The target is an enolase C-terminal domain-like protein from Gammaproteobacteria.

Target sequence: ADDKVWVYAAGGYYYPGKDLTKLKAEMQSYLDRGYDVVKMKIGAVPLDEDIRRIEAVLEVVGDGRRLAVDANGRFDIKTAIAYAGAIKKYNLF

Starting minibinder sequence: SNLSVEVSAVYDKDTGILNIYLIITDLDTGEEMEVFIPIDLSDDDDDKRWLLLQLPSGEVLIIVVDLKKGTVTVYLVEDGEAIKLATVDIN

The structures and changes in binding described here are all predictions, not measurements.

## Mutant 1: positions 43, 50 and 53

The starting binder, our first working design, takes three mutations: Asp43 to Asn, Trp50 to Val and Leu53 to Val. Loop residue Asp43 hydrogen-bonds to target Tyr13. On strand 4, Trp50 pairs its backbone with target Ala71 and lies against Ala71, Phe75, Asp76, Ile77 and Ala80, while Leu53 grazes target Phe93.

The mutant ranks far worse and is dropped. No reliable bound structure emerges. Losing the broad indole ring is a plausible cause, but the three effects cannot be separated.

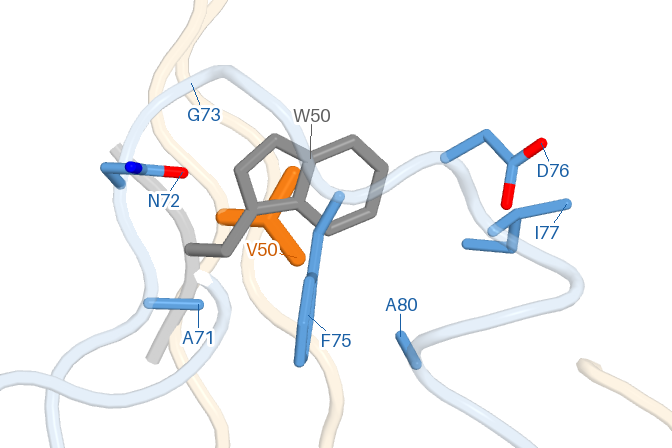
Trp50 to Val near target Ala71, Phe75 and Ile77, with the old side chain gray, the new one orange and target residues blue. Only one of the repeated predictions is pictured each time, with dashes for its possible hydrogen bonds; a bond that most other predictions lack is treated as absent in the text.

## Mutant 2: position 49

Arg49 to His changes a strand 4 residue that only brushes target Ala71.

Predicted affinity decreases, so arginine stays. The complex cannot be modelled with confidence, and so slight an original contact does not explain the loss.

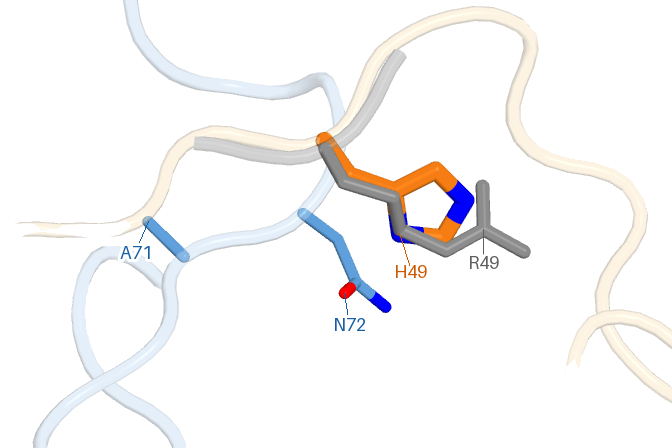
Arg49 to His beside target Ala71 and Asn72.

## Mutant 3: positions 46 and 50

Asp46 to Glu is paired with Trp50 to Phe. Loop residue Asp46 rests on target Asn72 and Gly73, hydrogen-bonding to the glycine backbone, and Trp50 covers the neighboring patch around target Phe75.

This is a far poorer predicted binder, and neither mutation is kept. Its placement on the target is uncertain. The longer acid might overshoot its partner, or the smaller ring might cover too little surface.

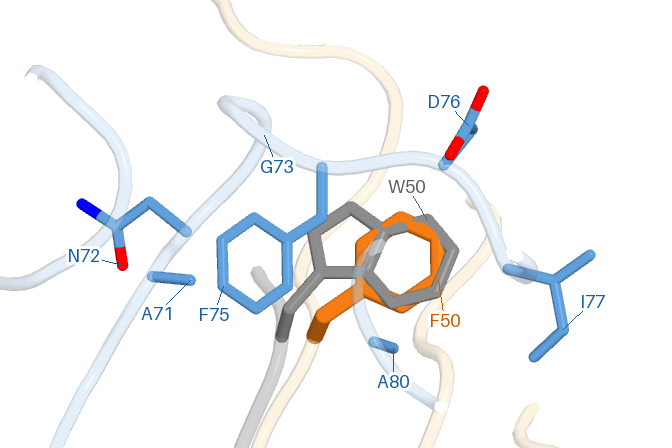
Trp50 to Phe among target Ala71, Phe75, Ile77 and Ala80.

## Mutant 4: position 54

Gln54 to Val alters strand 4. The glutamine leans on target Lys88 and Asn91 and hydrogen-bonds to the backbones of both and of Leu92, while its own backbone bonds to target Arg65.

The calculation strongly disfavors the mutant, and Gln54 remains. There is no trustworthy pose to inspect, but valine's short, nonpolar side chain cannot hydrogen-bond, so an anchor at the end of a target helix is probably lost.

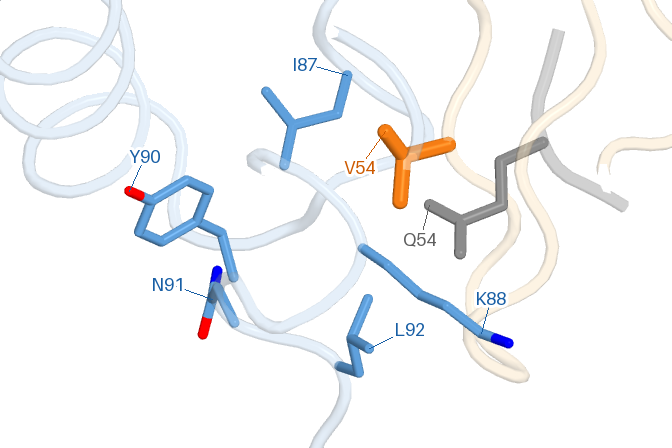
Gln54 to Val near target Lys88, Asn91 and Leu92.

## Mutant 5: position 50

Trp50 to Phe now comes alone, at the residue spanning target Ala71, Phe75, Asp76, Ile77 and Ala80.

It ranks far lower and is discarded, with no dependable model of the complex. This mutation is therefore enough for a loss like that of mutant 3, leaving the effect of binder Glu46 unknown. The patch seems to need the indole's size or shape, beyond aromatic character alone.

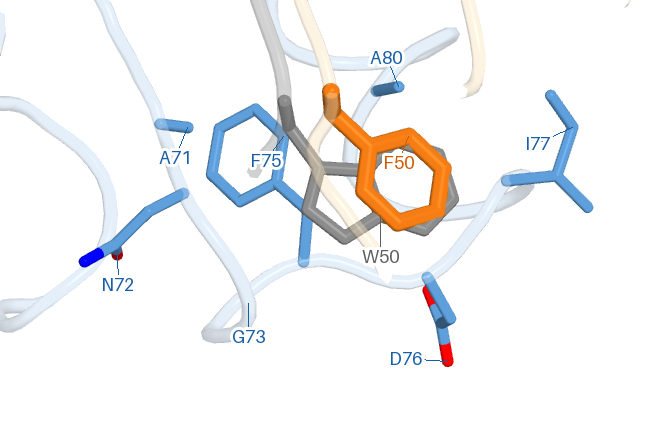
Trp50 to Phe against target Phe75, Asp76 and Ile77.

## Mutant 6: positions 32, 56 and 82

The mutations are Glu32 to Arg on strand 3, Pro56 to Ile in a loop and Ala82 to Glu on strand 7. Glu32 and Pro56 skim target Ala1 and Arg65, respectively, while Ala82 sits against target Ile77 and Ile81.

Predicted affinity falls sharply, leaving the working design unchanged. No clear binding mode is found. A carboxylate pressed against two isoleucines could be costly, though the charge reversal or the loss of proline's rigidity may also matter.

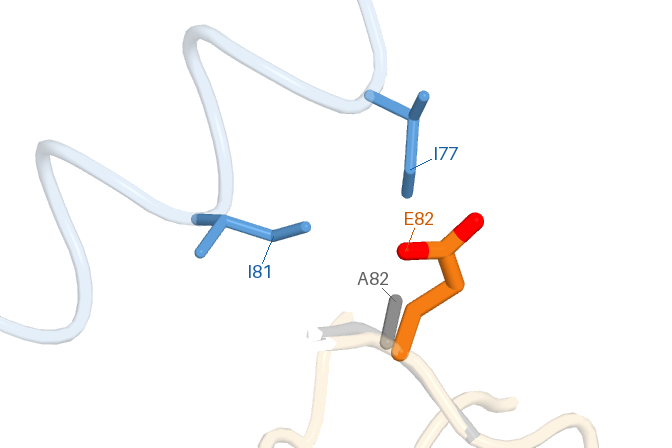
Ala82 to Glu facing target Ile77 and Ile81.

## Mutant 7: positions 36 and 55

Phe36 to Ile on strand 3 accompanies Leu55 to Phe on strand 4. Phe36 rests on target Val5, and Leu55 just reaches target Asn91.

The pair ranks worse and is set aside. Binder Ile36 makes no lasting contact, and Phe55 only grazes target Arg65, suggesting that a hydrophobic contact is given up for little return.

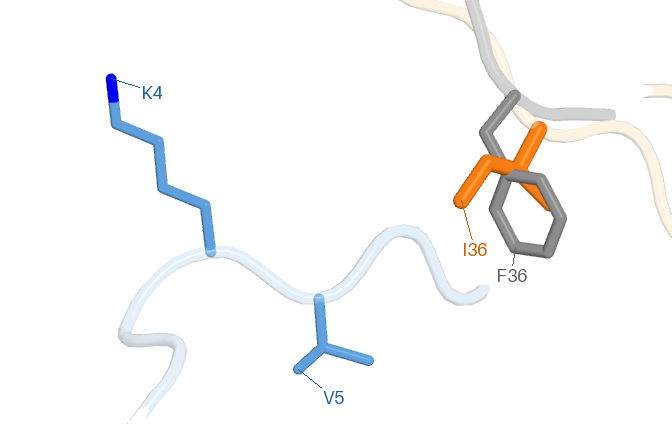
Phe36 to Ile near target Lys4 and Val5.

## Mutant 8: position 37

Ile37 to Tyr changes a strand 3 residue that has no consistent contact with the target.

The mutant is a far better predicted binder and becomes the working design. The tyrosine lightly touches target Tyr8, Lys39, Ala68 and Val69. Its longer, flat side chain may bridge a gap that isoleucine leaves open, although such glancing contacts hardly explain so large a gain.

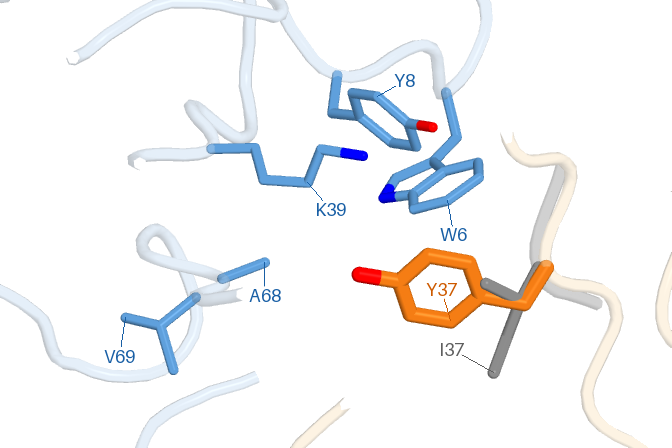
Ile37 to Tyr among target Tyr8, Lys39, Ala68 and Val69.

## Mutant 9: positions 44, 48 and 54

This mutant combines Asp44 to Glu, Lys48 to Asn and Gln54 to Asn. Loop residue Asp44 hydrogen-bonds to target Asn72, Lys48 on strand 4 pairs backbones with target Gly73, and Gln54 holds the target backbone at Lys88, Asn91 and Leu92.

The combination is disfavored by the calculation and not retained. Glu44 keeps its hydrogen bond and adds a salt bridge to target Lys41, but Asn48 loses the backbone pairing. Asn54 still bonds to target Arg65 and touches Leu92, yet misses glutamine's bonds to the target backbone, perhaps because it is one methylene shorter. These losses probably outweigh the salt bridge.

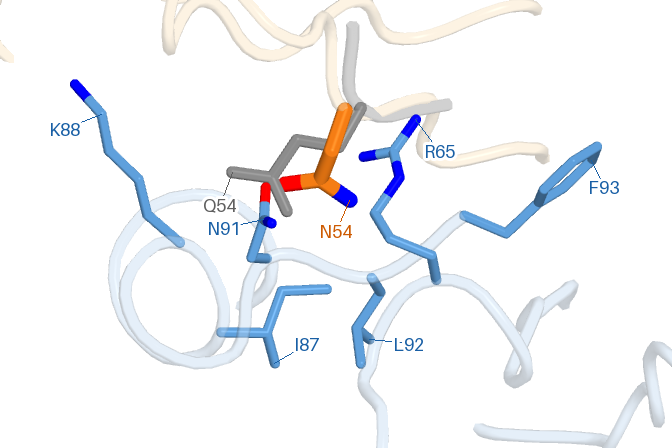
Gln54 to Asn near target Arg65, Lys88, Asn91 and Leu92.

## Mutant 10: positions 46 and 75

Asp46 to Ser comes with Tyr75 to Arg. Asp46 engages target Asn72 and Gly73, and binder Tyr75, on strand 6, lies against target Ile77.

Predicted affinity increases, and both mutations enter the working design. The new residues touch little, with Ser46 brushing target Gly73 and Arg75 brushing target Ile77. Nearby, Trp50 gains contact with target Gly73 and a hydrogen bond to the backbone of target Phe75, a residue that binder Leu52 now also meets. Binder Arg49 is no longer near the like-charged target Lys41, though binder Ile62 loses target Ile77. The gain may come from this resettling, and neither mutation can be credited alone.

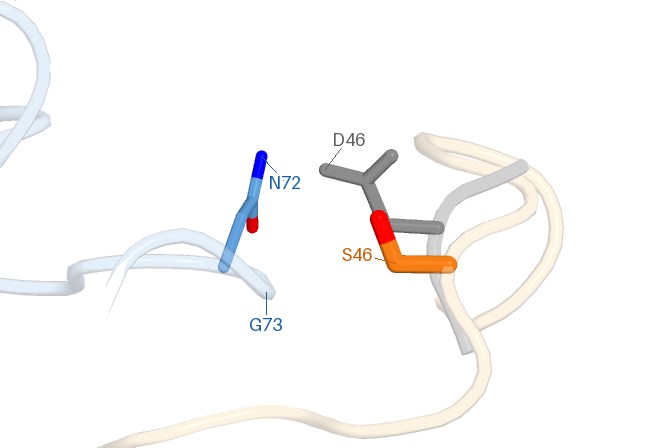
Asp46 to Ser beside target Asn72 and Gly73.

## Mutant 11: position 77

Val77 to Ile adds one carbon to a strand 6 residue that sits on target Ala84.

The mutant ranks far lower, so valine stays. The isoleucine still meets Ala84, but binder Leu52 loses target Phe75 and binder Ile62 loses target Ile81. The extra bulk may prop the sheet away from the target helix.

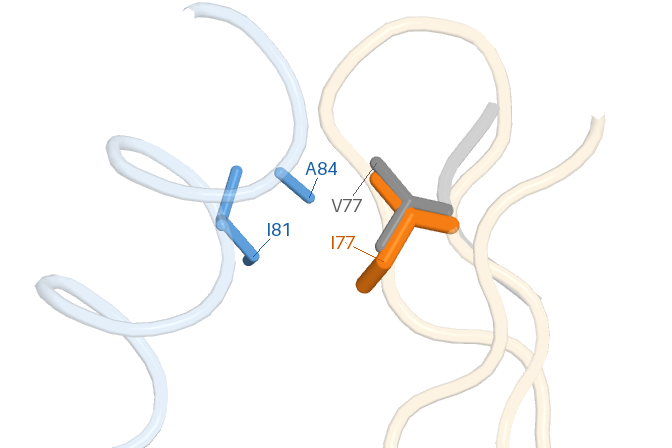
Binder Val77 to Ile facing target Ile81 and Ala84.

## Mutant 12: position 52

Leu52 to Phe enlarges a strand 4 residue nestled among target Val69, Phe75, Tyr83 and Ile87.

Predicted affinity is essentially unchanged, and leucine is retained. The ring keeps those partners and adds target Ile42, Ala80 and Ala84. Among other shifts, Trp50 loses its hydrogen bond to target Phe75, and binder Arg49 bonds to target Asn72 but again approaches Lys41. The pocket apparently accepts a larger residue, with gains offset elsewhere.

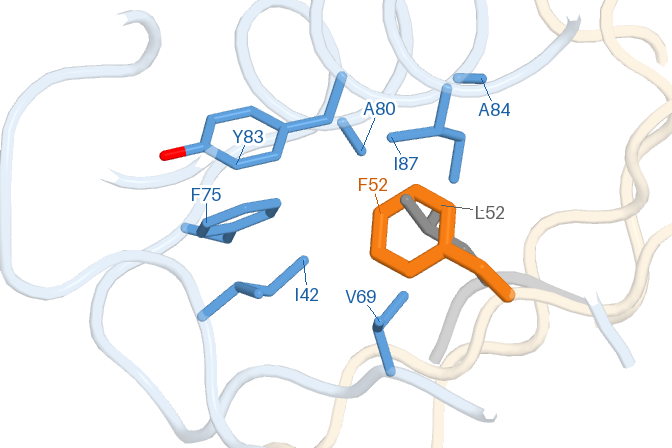
Leu52 to Phe among target Ile42, Val69, Phe75, Tyr83 and Ile87.

## Mutant 13: positions 46, 48 and 53

Ser46 to Asp restores the starting residue, alongside Lys48 to Arg and Leu53 to Lys. Ser46 grazes target Gly73, Lys48 pairs with that glycine's backbone, and Leu53 now rests on target Phe93.

The mutant ranks higher and takes over as the working design. Asp46 recovers its hold on target Asn72 and Gly73, Arg48 preserves the backbone bond, and Lys53 still lies on Phe93, presumably through its methylenes. Binder Trp50 and Ile62 regain target Ala71 and Ile77, respectively, while the contacts gained in mutant 10 disappear. Credit cannot be divided, but since both directions of the swap at position 46 accompany gains, the other mutations may matter more.

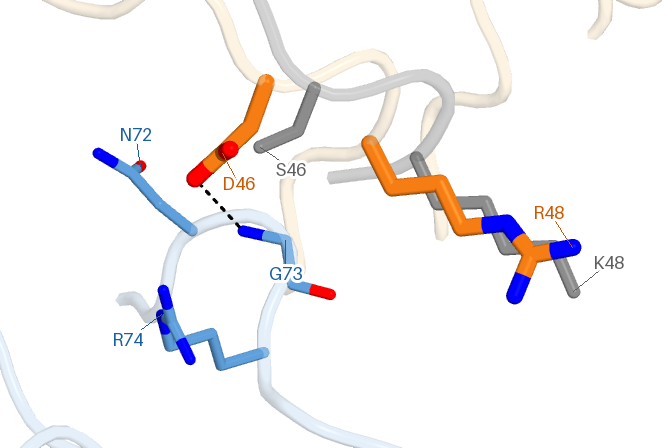
Ser46 to Asp and Lys48 to Arg near target Asn72, Gly73 and Arg74.

## Mutant 14: position 48

Arg48 to Trp replaces the strand 4 residue whose backbone bonds to target Gly73.

The result is a much poorer predicted binder, and arginine is kept. Tryptophan lies against Gly73 without the hydrogen bond. Farther off, binder Tyr37, Pro38 and Asp43 lose interactions with target Phe93, Tyr8 and Tyr13, respectively. The rigid ring probably disturbs the backbone pairing and shifts the binder.

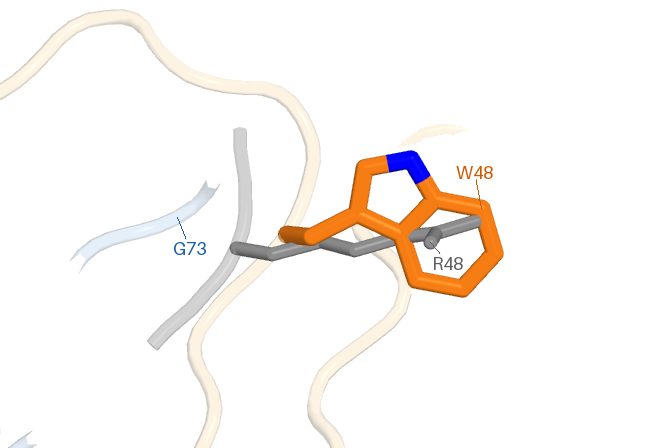
Arg48 to Trp beside target Gly73.

## Mutant 15: position 77

Val77 to Thr swaps a methyl for a hydroxyl opposite target Ala84.

The mutant ranks about the same and is not adopted. Threonine keeps the Ala84 contact. Elsewhere, the binder picks up target Trp6 and Val7, but Tyr37 leaves target Phe93 and Asp43 loses a salt bridge to target Lys41. Taken with the isoleucine result, this suggests that size matters more than polarity here.

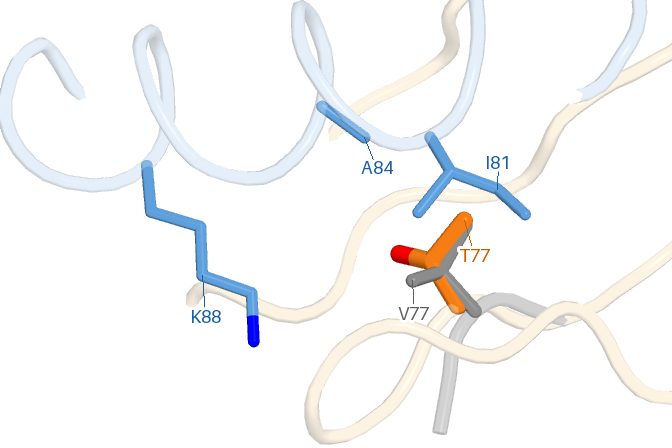
Val77 to Thr near target Ile81, Ala84 and Lys88.

## Mutant 16: positions 49, 50 and 53

Arg49 to His, Trp50 to Tyr and Lys53 to Phe all fall on strand 4. The old residues contact target Asn72, the Phe75 patch and Phe93, respectively.

Predicted affinity drops steeply, and none is carried forward. The bound arrangement is too uncertain to interpret. The loss fits the earlier results for histidine at 49 and a single ring at 50, while the effect of Phe53 remains unknown.

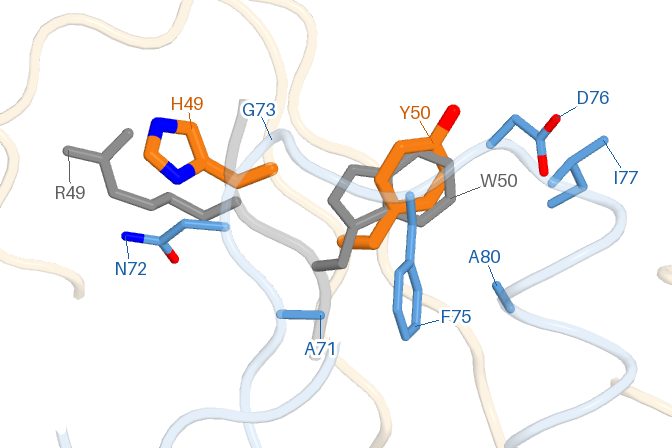
Trp50 to Tyr and Arg49 to His near target Ala71, Asn72, Phe75 and Ile77.

## What the target asks of a binder

The best design is mutant 13, which ranks far above the start and has a confidently modelled interface. Its net mutations are Ile37 to Tyr, Lys48 to Arg, Leu53 to Lys and Tyr75 to Arg.

Final sequence: SNLSVEVSAVYDKDTGILNIYLIITDLDTGEEMEVFYPIDLSDDDDDRRWLLKQLPSGEVLIIVVDLKKGTVTVRLVEDGEAIKLATVDIN

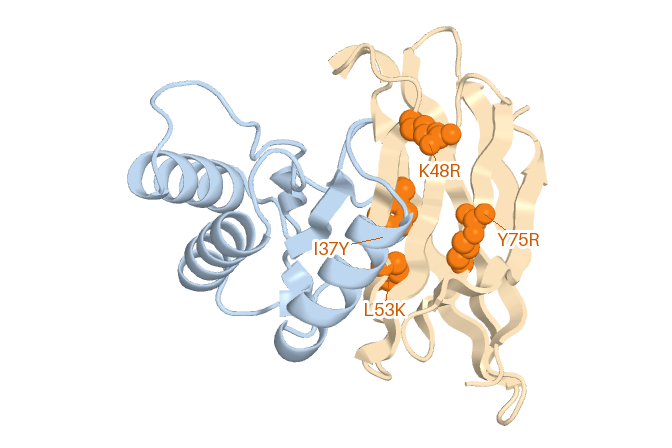
The final complex, with the target pale blue, the binder pale orange and side chains that differ from the start as orange spheres.

The predictions favor an interface built on binder strand 4, whose backbone at positions 48, 50 and 54 bonds to target Gly73, Ala71 and Phe93. Along it they prefer lysine or arginine at 48, arginine at 49, tryptophan at 50, leucine or phenylalanine at 52, and the polar reach of glutamine at 54.

On strand 3 they favor tyrosine at 37, the only gain traced to a single mutation, which ends up against target Tyr8 and Phe93. Binder aspartates 43, 44 and 46 serve the polar patch of target Tyr13, Lys41, Asn72 and Gly73, although serine also appears acceptable at 46. Against the target helix bearing Ile77, Ile81 and Ala84, the favored design presents nonpolar Val60, Ile62, Val77 and Ala82, with threonine tolerated at 77.

The calculations argue against shrinking binder Trp50, shortening Gln54, putting tryptophan at 48 or histidine at 49, and enlarging Val77. Less certainly, they discourage a charge at 82 and the loss of Phe36.